# Substitutions in a nanobody against a Mycena 3-oxoacyl-[acyl-carrier-protein] reductase

A lysine near the end of a helix, hydrogen-bonded to the nanobody's CDR3 loop, marked the site on the target, a 3-oxoacyl-[acyl-carrier-protein] reductase from Mycena. No experiments stand behind these structures or binding outcomes; all are predictions.

Target sequence: MPKGIALITGAAQGLGKAIALRLADDGFDVALNDLPAQADKLLEVVGEIKAKGRLSSSHLADVTVEEQVSAMITEVVQVYDGIDVMIANAGGGQVGQTYGHVGD

Starting nanobody: QVQLVESGGGSVQPGGSLRLSCVVSGYTSSIYVVGWFRQVPGKGLEWVSGIILSRDTAYYADSVKGRFTISQDNAKNTVYLQMNSLKPEDTAMYYCAASYTDTTSERGYDYWGKGTQVTVSS

This is the structural model for those sequences.
Amino acid sequence: MPKGIALITGAAQGLGKAIALRLADDGFDVALNDLPAQADKLLEVVGEIKAKGRLSSSHLADVTVEEQVSAMITEVVQVYDGIDVMIANAGGGQVGQTYGHVGD
Amino acid sequence: QVQLVESGGGSVQPGGSLRLSCVVSGYTSSIYVVGWFRQVPGKGLEWVSGIILSRDTAYYADSVKGRFTISQDNAKNTVYLQMNSLKPEDTAMYYCAASYTDTTSERGYDYWGKGTQVTVSS
């Protein structure tokens, strides 16, 4: 049983990747976002999380485009039946943000 | 198309050992992760161990650490689960599963074997 479902933006490398892997170690299933250009790196992170025994998925979207963010969130909620943690890491040196559970 | 066939299950007394094999066939160059799962009838699937094939990096559930070892033989397209110091609570149907690194990955594993039974009892 997972602790919860997390969505990490900008997760293909750097701080986003590190956060995603740590959340998987802590017992979260992890949905991962990055730009289409990062698709291969993002899938490697998905594989690392799966090998740790958690569920994971990749979601290519440009988070500066509201419609793409909305579509991504809808898809993640449908796949996982909600989001418990959202880390808005994309967009440069911003500290990630945490949101409450987004249900069904 | 990828196919997974488990073997090596059987009955053993507590403290005994078994080695499970998962032969992966078909289009295997895209397989990134192989995992072992187990299921007791009436219970959900439990993840046991996983290996990243390209890095030969292994992970284990806390319940099996120190007793089970996952490994691979790339020449035979086979992943193994060596199970030592077996306990009655290890009794389950054991499944291997494989995942792609493809852009359309499902949240879980893409291919599953039919399972091999492990029974640990006096």
């Amino acid at each position: 049983m997972p602790k919860g479902i997390a969505l990490i933006t900008g997760a293909a490398q750097g701080l986003g990747k590190a956060i995603a892997l740590r959340l998987a170690d802590d017992g979260f299933d992890v949905a991962l976002n990055d730009l289409p250009a990062q698709a291969d790196k993002l899938l490697e992170v998905v594989g690392e999380i799966k090998a740790k025994g958690r569920l994971s998925s990749s979601h290519l979207a440009d988070v500066t485009v509201e419609e793409q963010v909305s579509a991504m969130i809808t898809e993640v909620v449908q796949v996982y039946d909600g989001i418990d943690v959202m880390i808005a890491n994309a967009g440069g040196g911003q500290v990630g943000q945490t949101y409450g559970h987004v249900g069904d | 198309q990828v196919q997974l066939v488990e073997s090596g299950g059987g009955s053993v007394q507590p403290g005994g050992s078994l080695r499970l094999s998962c032969v992966v066939s078909g289009y295997t160059s895209s397989i990134y992760v192989v995992g072992w799962f187990r299921q007791v009838p009436g219970k959900g699937l439990e993840w046991v161990s996983g290996i990243i094939l390209s890095r030969d990096t292994a992970y284990y559930a806390d319940s099996v650490k120190g007793r089970f070892t996952i490994s691979q033989d790339n020449a035979k397209n086979t992943v193994y689960l060596q199970m030592n110091s077996l306990k009655p609570e290890d009794t389950a149907m054991y499944y291997c599963a494989a995942s792609y690194t493809d852009t359309t990955s499902e949240r879980g594993y893409d291919y599953w074997g039919k399972g091999t039974q492990v029974t640990v009892s006096s």

Residues are numbered sequentially along each chain, not by an antibody scheme. In the starting model, the lysine, target K50, met binder S99, G108 and Y109. Binder Y32, V33, W47, I52 and Y59 covered the surrounding stretch from target G47 to G53. Each mutant was compared with the baseline, the best design up to that point.

## G108T

Binder G108, in CDR3, hydrogen-bonded through its backbone to target K50. Threonine was predicted to be severely detrimental and was discarded. The mutant could not be placed reliably on the target, perhaps because the loop needed glycine's small size or backbone freedom.

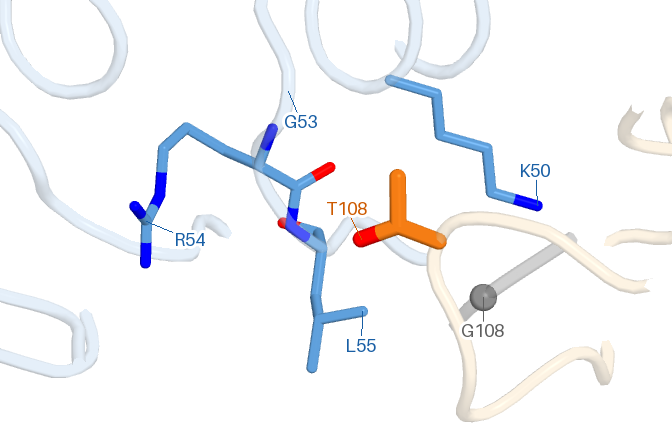
G108T beside target K50, G53, R54 and L55, with the old side chain gray, the new one orange and target residues blue. The close-ups each come from a single predicted structure, whose polar contacts are dashed; the discussion ignores those that don't recur across predictions.

## E106D

Binder E106, in CDR3, only grazed target S56. For E106D, predicted binding was higher, and this mutant became the baseline. The shorter aspartate merely brushed target K50, so its contacts did not explain the gain.

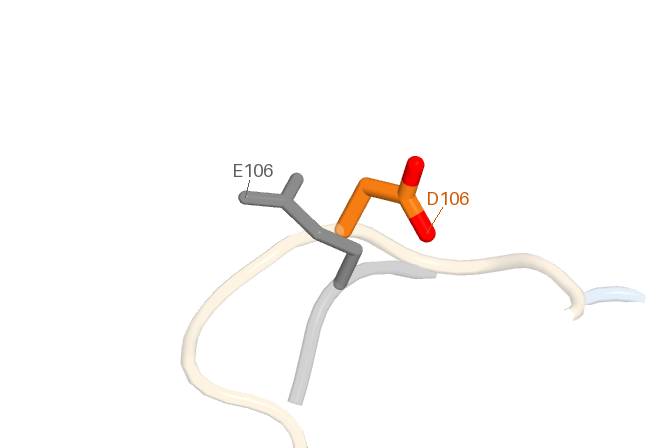
E106D, with no target residue near enough to draw.

## T104S

Binder T104, in CDR3, had no lasting contact with the target. Serine was expected to make binding neither stronger nor weaker, and the baseline stood. It formed no steady contact either, suggesting that threonine's methyl group mattered little.

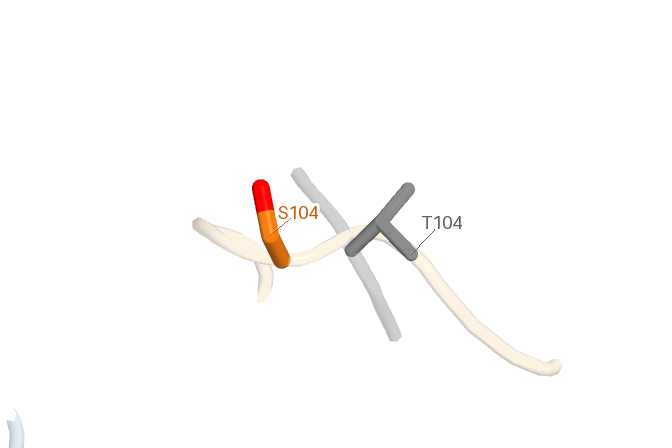
T104S, with no target residue within drawing range.

## T103N

Binder T103, in CDR3, lightly touched target L43 and K50. With asparagine in place, the modelled nanobody bound about as well, so threonine stayed. The same faint contacts persisted, as might suit a peripheral position.

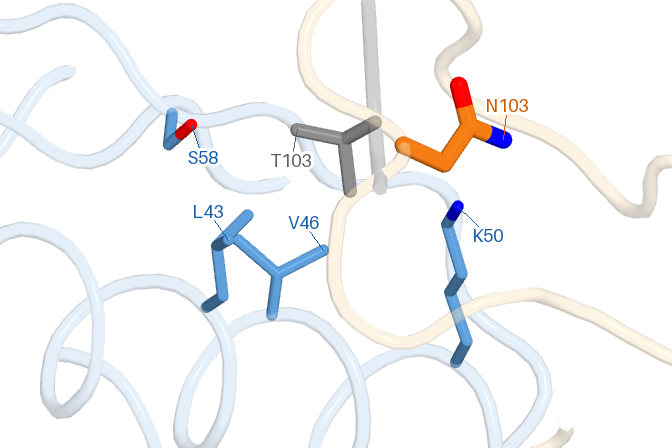
T103N near target L43, V46, K50 and S58.

## R107P

Binder R107, in CDR3, lay against target L55, V79 and Y80. It also made a backbone-to-backbone hydrogen bond with target S56 and a hydrogen bond to the V79 backbone. The proline mutant's predicted affinity exceeded the baseline's, and R107P was carried forward with E106D.

Proline kept the S56 bond and the packing against V79 and Y80, while giving up the L55 packing and the V79 hydrogen bond. Its rigid, nonpolar ring may have steadied the loop against this hydrophobic patch.

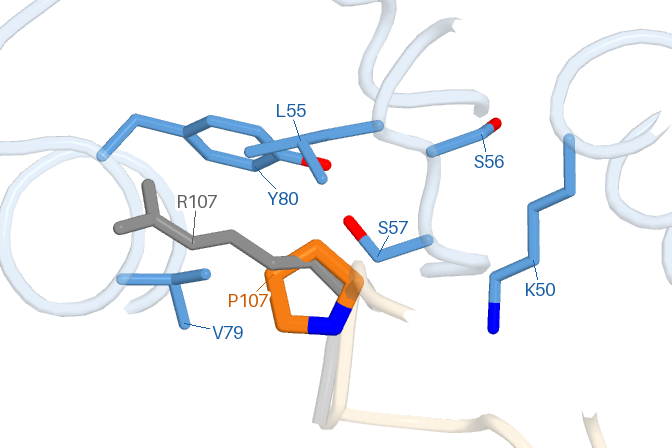
R107P among target K50, L55, S56, S57, V79 and Y80.

## Y109D

Binder Y109, in CDR3, rested against target K50 and hydrogen-bonded to its backbone. The computed verdict on aspartate was strongly detrimental, and tyrosine stayed. No dependable binding arrangement emerged. Although aspartate can pair with lysine, it probably lacked the reach and surface to replace the ring.

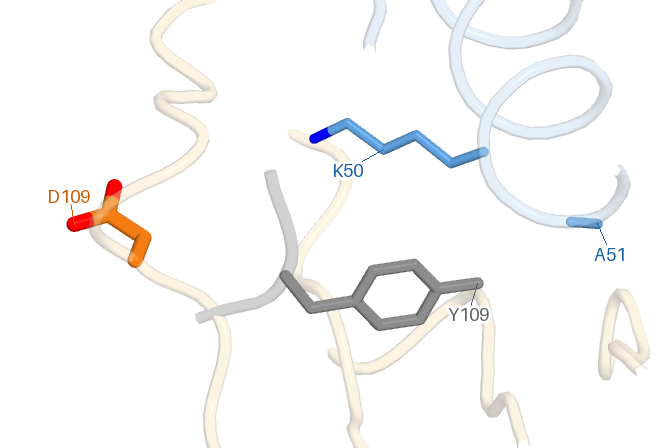
Y109D laid onto the earlier design's pose, beside target K50 and A51.

## P107H

Binder P107 held the backbone bond to target S56 and leaned on V79 and Y80. For P107H, predicted binding was lower, and proline was retained. Histidine only skimmed target L55, and a backbone hydrogen bond that binder D106 made to target K50 in the baseline disappeared. Removing proline may therefore have disturbed the neighbouring backbone too.

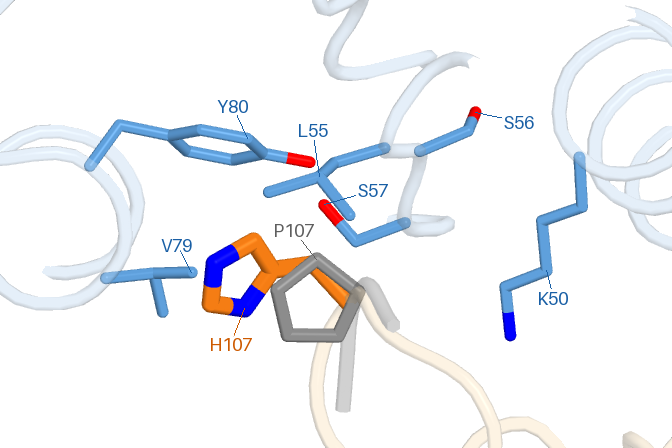
P107H among target K50, L55, S56, S57, V79 and Y80.

## T104S alongside R107P

In the proline-containing baseline, binder T104 grazed target S57 and S58. Serine was again expected to leave binding about unchanged and was not adopted. It brushed those residues plus target H59 and E75, apparently too lightly to matter.

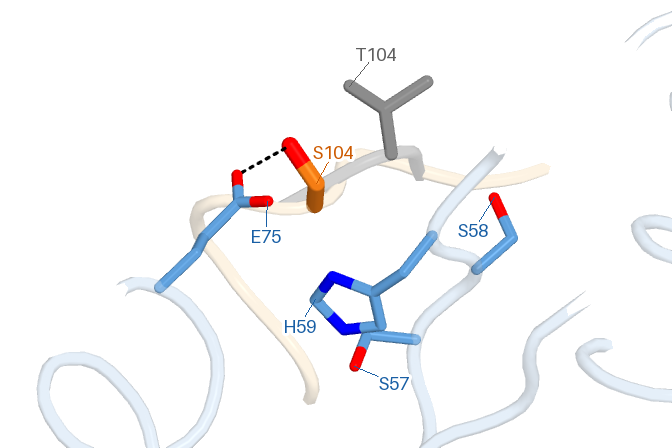
T104S near target S57, S58, H59 and E75.

## D106N

Binder D106 hydrogen-bonded through its backbone to target K50. With asparagine in place, predicted binding was much the same, and aspartate stayed. The bond survived, suggesting that it did not need a negatively charged side chain.

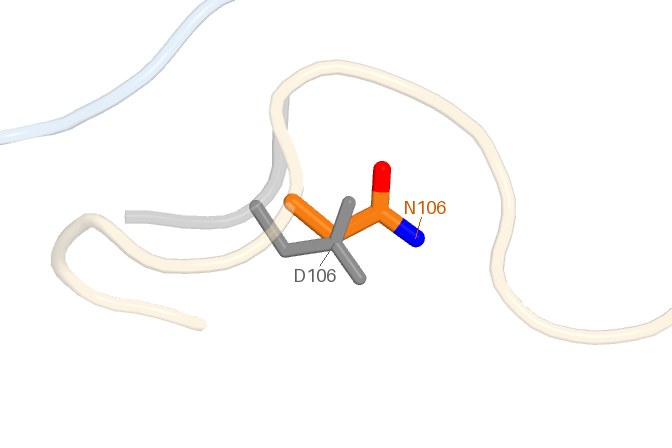
D106N, with no target residue close enough to show.

## Y59E

Binder Y59, in CDR2, lay against target A51 and K52. The glutamate mutant's predicted affinity fell far below the baseline's, and it was rejected. Its position on the target was uncertain. Any attraction to K52 apparently could not replace the aromatic packing.

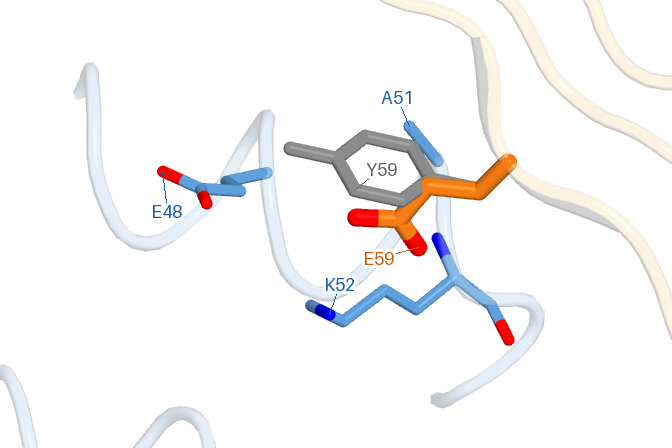
Y59E laid onto the earlier design's pose, beside target E48, A51 and K52.

## Y109R

Arginine next replaced binder Y109, which both packed against and hydrogen-bonded to target K50. The substitution was predicted to be highly detrimental and was dropped. No reliable complex emerged, possibly in part through repulsion from the lysine. Since both charges had failed here, however, loss of tyrosine was the simpler explanation.

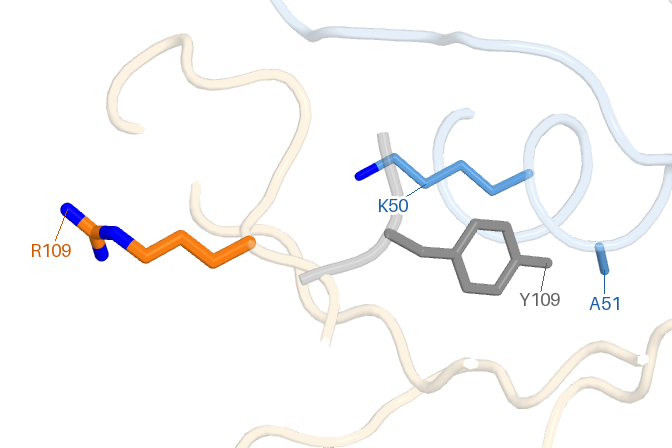
Y109R laid onto the earlier design's pose, beside target K50 and A51.

## Y59R

Binder Y59, covering target A51 and K52, was also changed to arginine. For this mutant, predicted binding was far lower, and the baseline stood. Arginine still packed against both residues but brought its positive charge close to K52, which may have added to the cost of losing the ring.

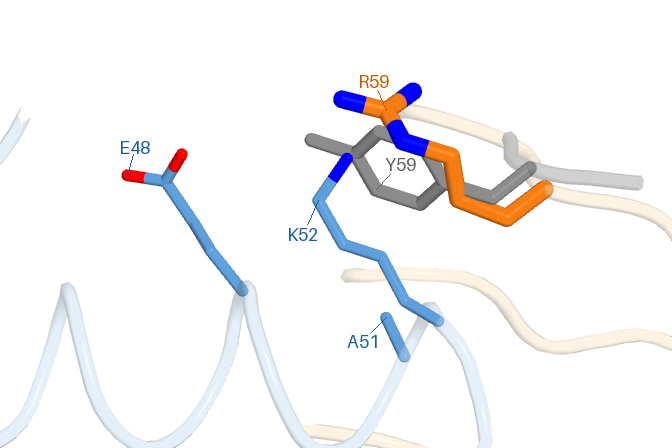
Y59R beside target E48, A51 and K52.

## P107Y

Tyrosine replaced binder P107, the partner of target S56, V79 and Y80. The substitution was expected to weaken binding and was not kept. Tyrosine packed against V79 but lost the Y80 packing and the S56 bond. As with histidine, an aromatic side chain seemed a poor exchange for proline's compact, constrained shape.

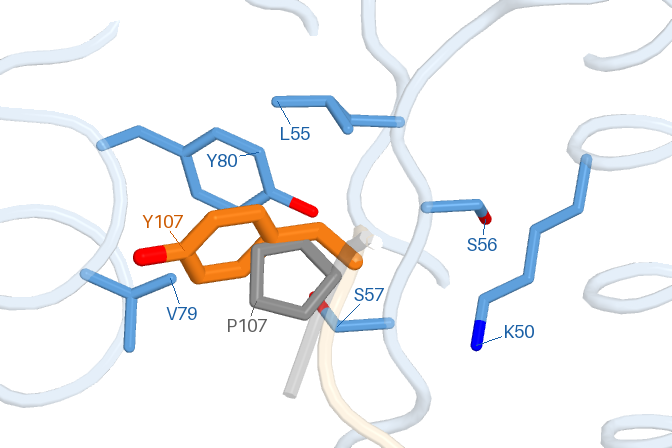
P107Y among target K50, L55, S56, S57, V79 and Y80.

## R55T

Binder R55, in CDR2, formed a salt bridge with target E44 but sat near the positively charged target K17. With threonine in place, the modelled nanobody bound about equally well, and arginine remained. Threonine made no lasting contact, so the lost attraction and the relieved repulsion may have cancelled.

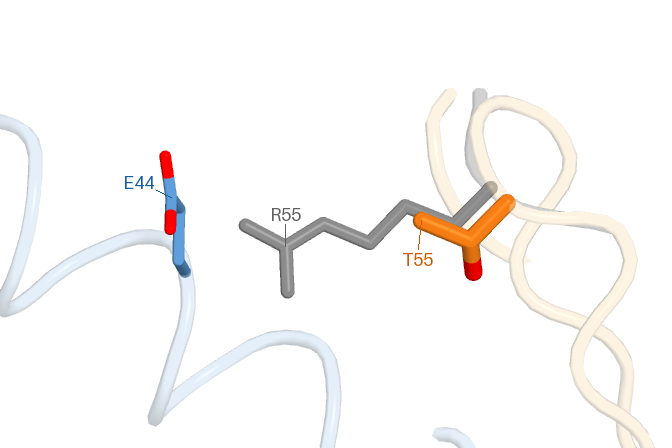
R55T near target E44.

## D106E

Binder D106, its backbone bonded to target K50, was returned to the original glutamate. Predicted affinity was similar to the baseline's, and aspartate was retained. The backbone bond persisted, and binder P107 gained packing against target L55. Aspartate's earlier advantage thus seemed to depend on context, fading once proline sat next to it.

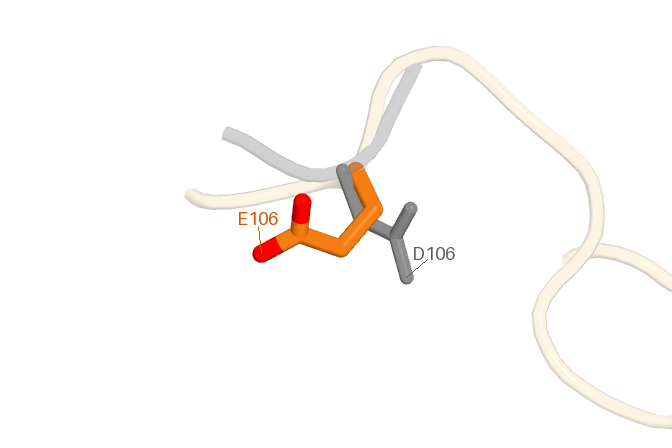
D106E, with no target residue near enough to draw.

## G50R

Binder G50, in CDR2, made only glancing contact with target A51. The computed verdict on arginine was severely detrimental, and glycine stayed. The mutant had no trustworthy placement, probably because a long side chain could not fit so close to the helix.

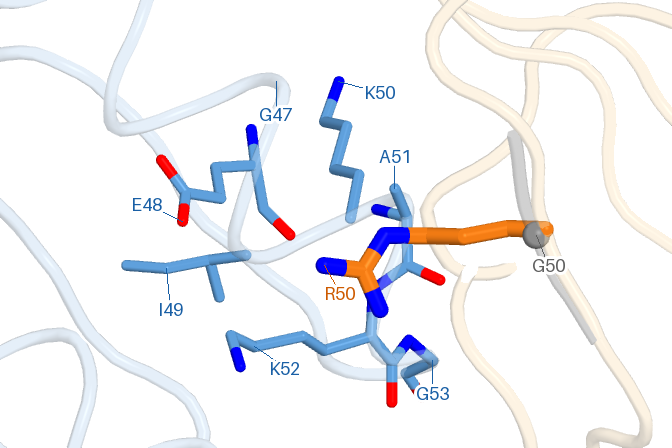
Binder G50R laid onto the earlier design's pose, beside target residues G47 through G53.

## Y59Q

Glutamine replaced binder Y59 over target A51 and K52. For Y59Q, predicted binding was far lower, and tyrosine was kept. Glutamine preserved packing on both residues, but binder framework residue W47 lost its packing against A51. Acidic, basic and neutral replacements had all failed, suggesting that the ring itself mattered, perhaps partly by supporting W47.

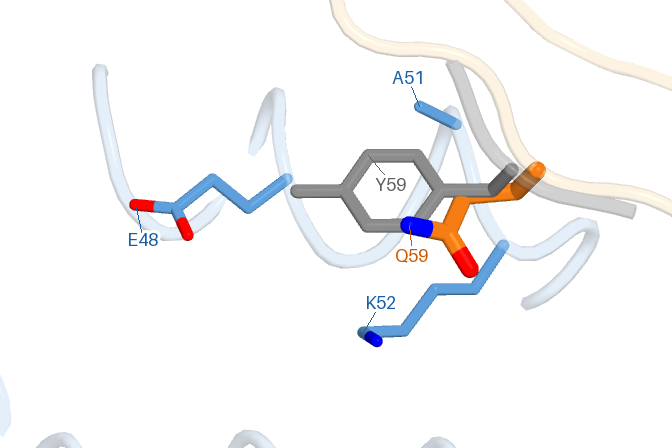
Y59Q beside target E48, A51 and K52.

## E106D with R107P

The best design overall carried E106D and R107P. It was predicted to bind far better than the starting nanobody, with moderate confidence in the modelled interface.

Final nanobody: QVQLVESGGGSVQPGGSLRLSCVVSGYTSSIYVVGWFRQVPGKGLEWVSGIILSRDTAYYADSVKGRFTISQDNAKNTVYLQMNSLKPEDTAMYYCAASYTDTTSDPGYDYWGKGTQVTVSS

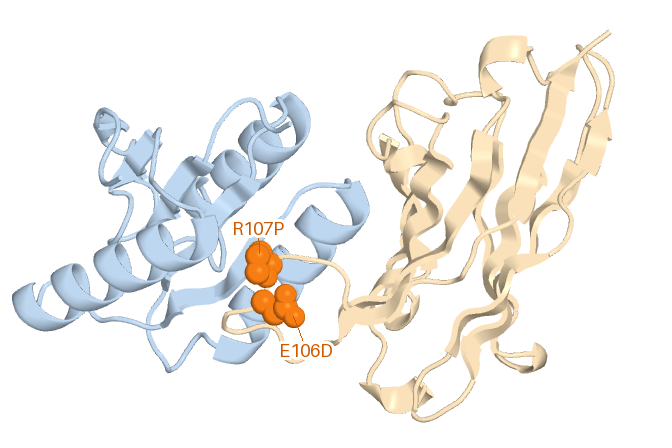
The final complex, with the target pale blue, the binder pale orange and the substituted side chains D106 and P107 as orange spheres.

The predictions favored a binder that surrounded target K50 with hydrogen bonds from S99, Y109 and the backbones of residues 106 and 108. Along the same helix and the turn after it, they favored aromatic and aliphatic packing from binder Y32, V33, W47, I52 and Y59, although only Y59 among these was varied. At binder position 107, proline suited the patch around target V79 and Y80 better than arginine, histidine or tyrosine.

Binder positions 55, 103, 104 and 106 tolerated the polar alternatives tried. The predictions argued most strongly against enlarging binder G50 or G108, and against trading the tyrosine rings at binder positions 59 and 109 for charged or polar side chains, even when a nearby target lysine appeared to offer a salt bridge.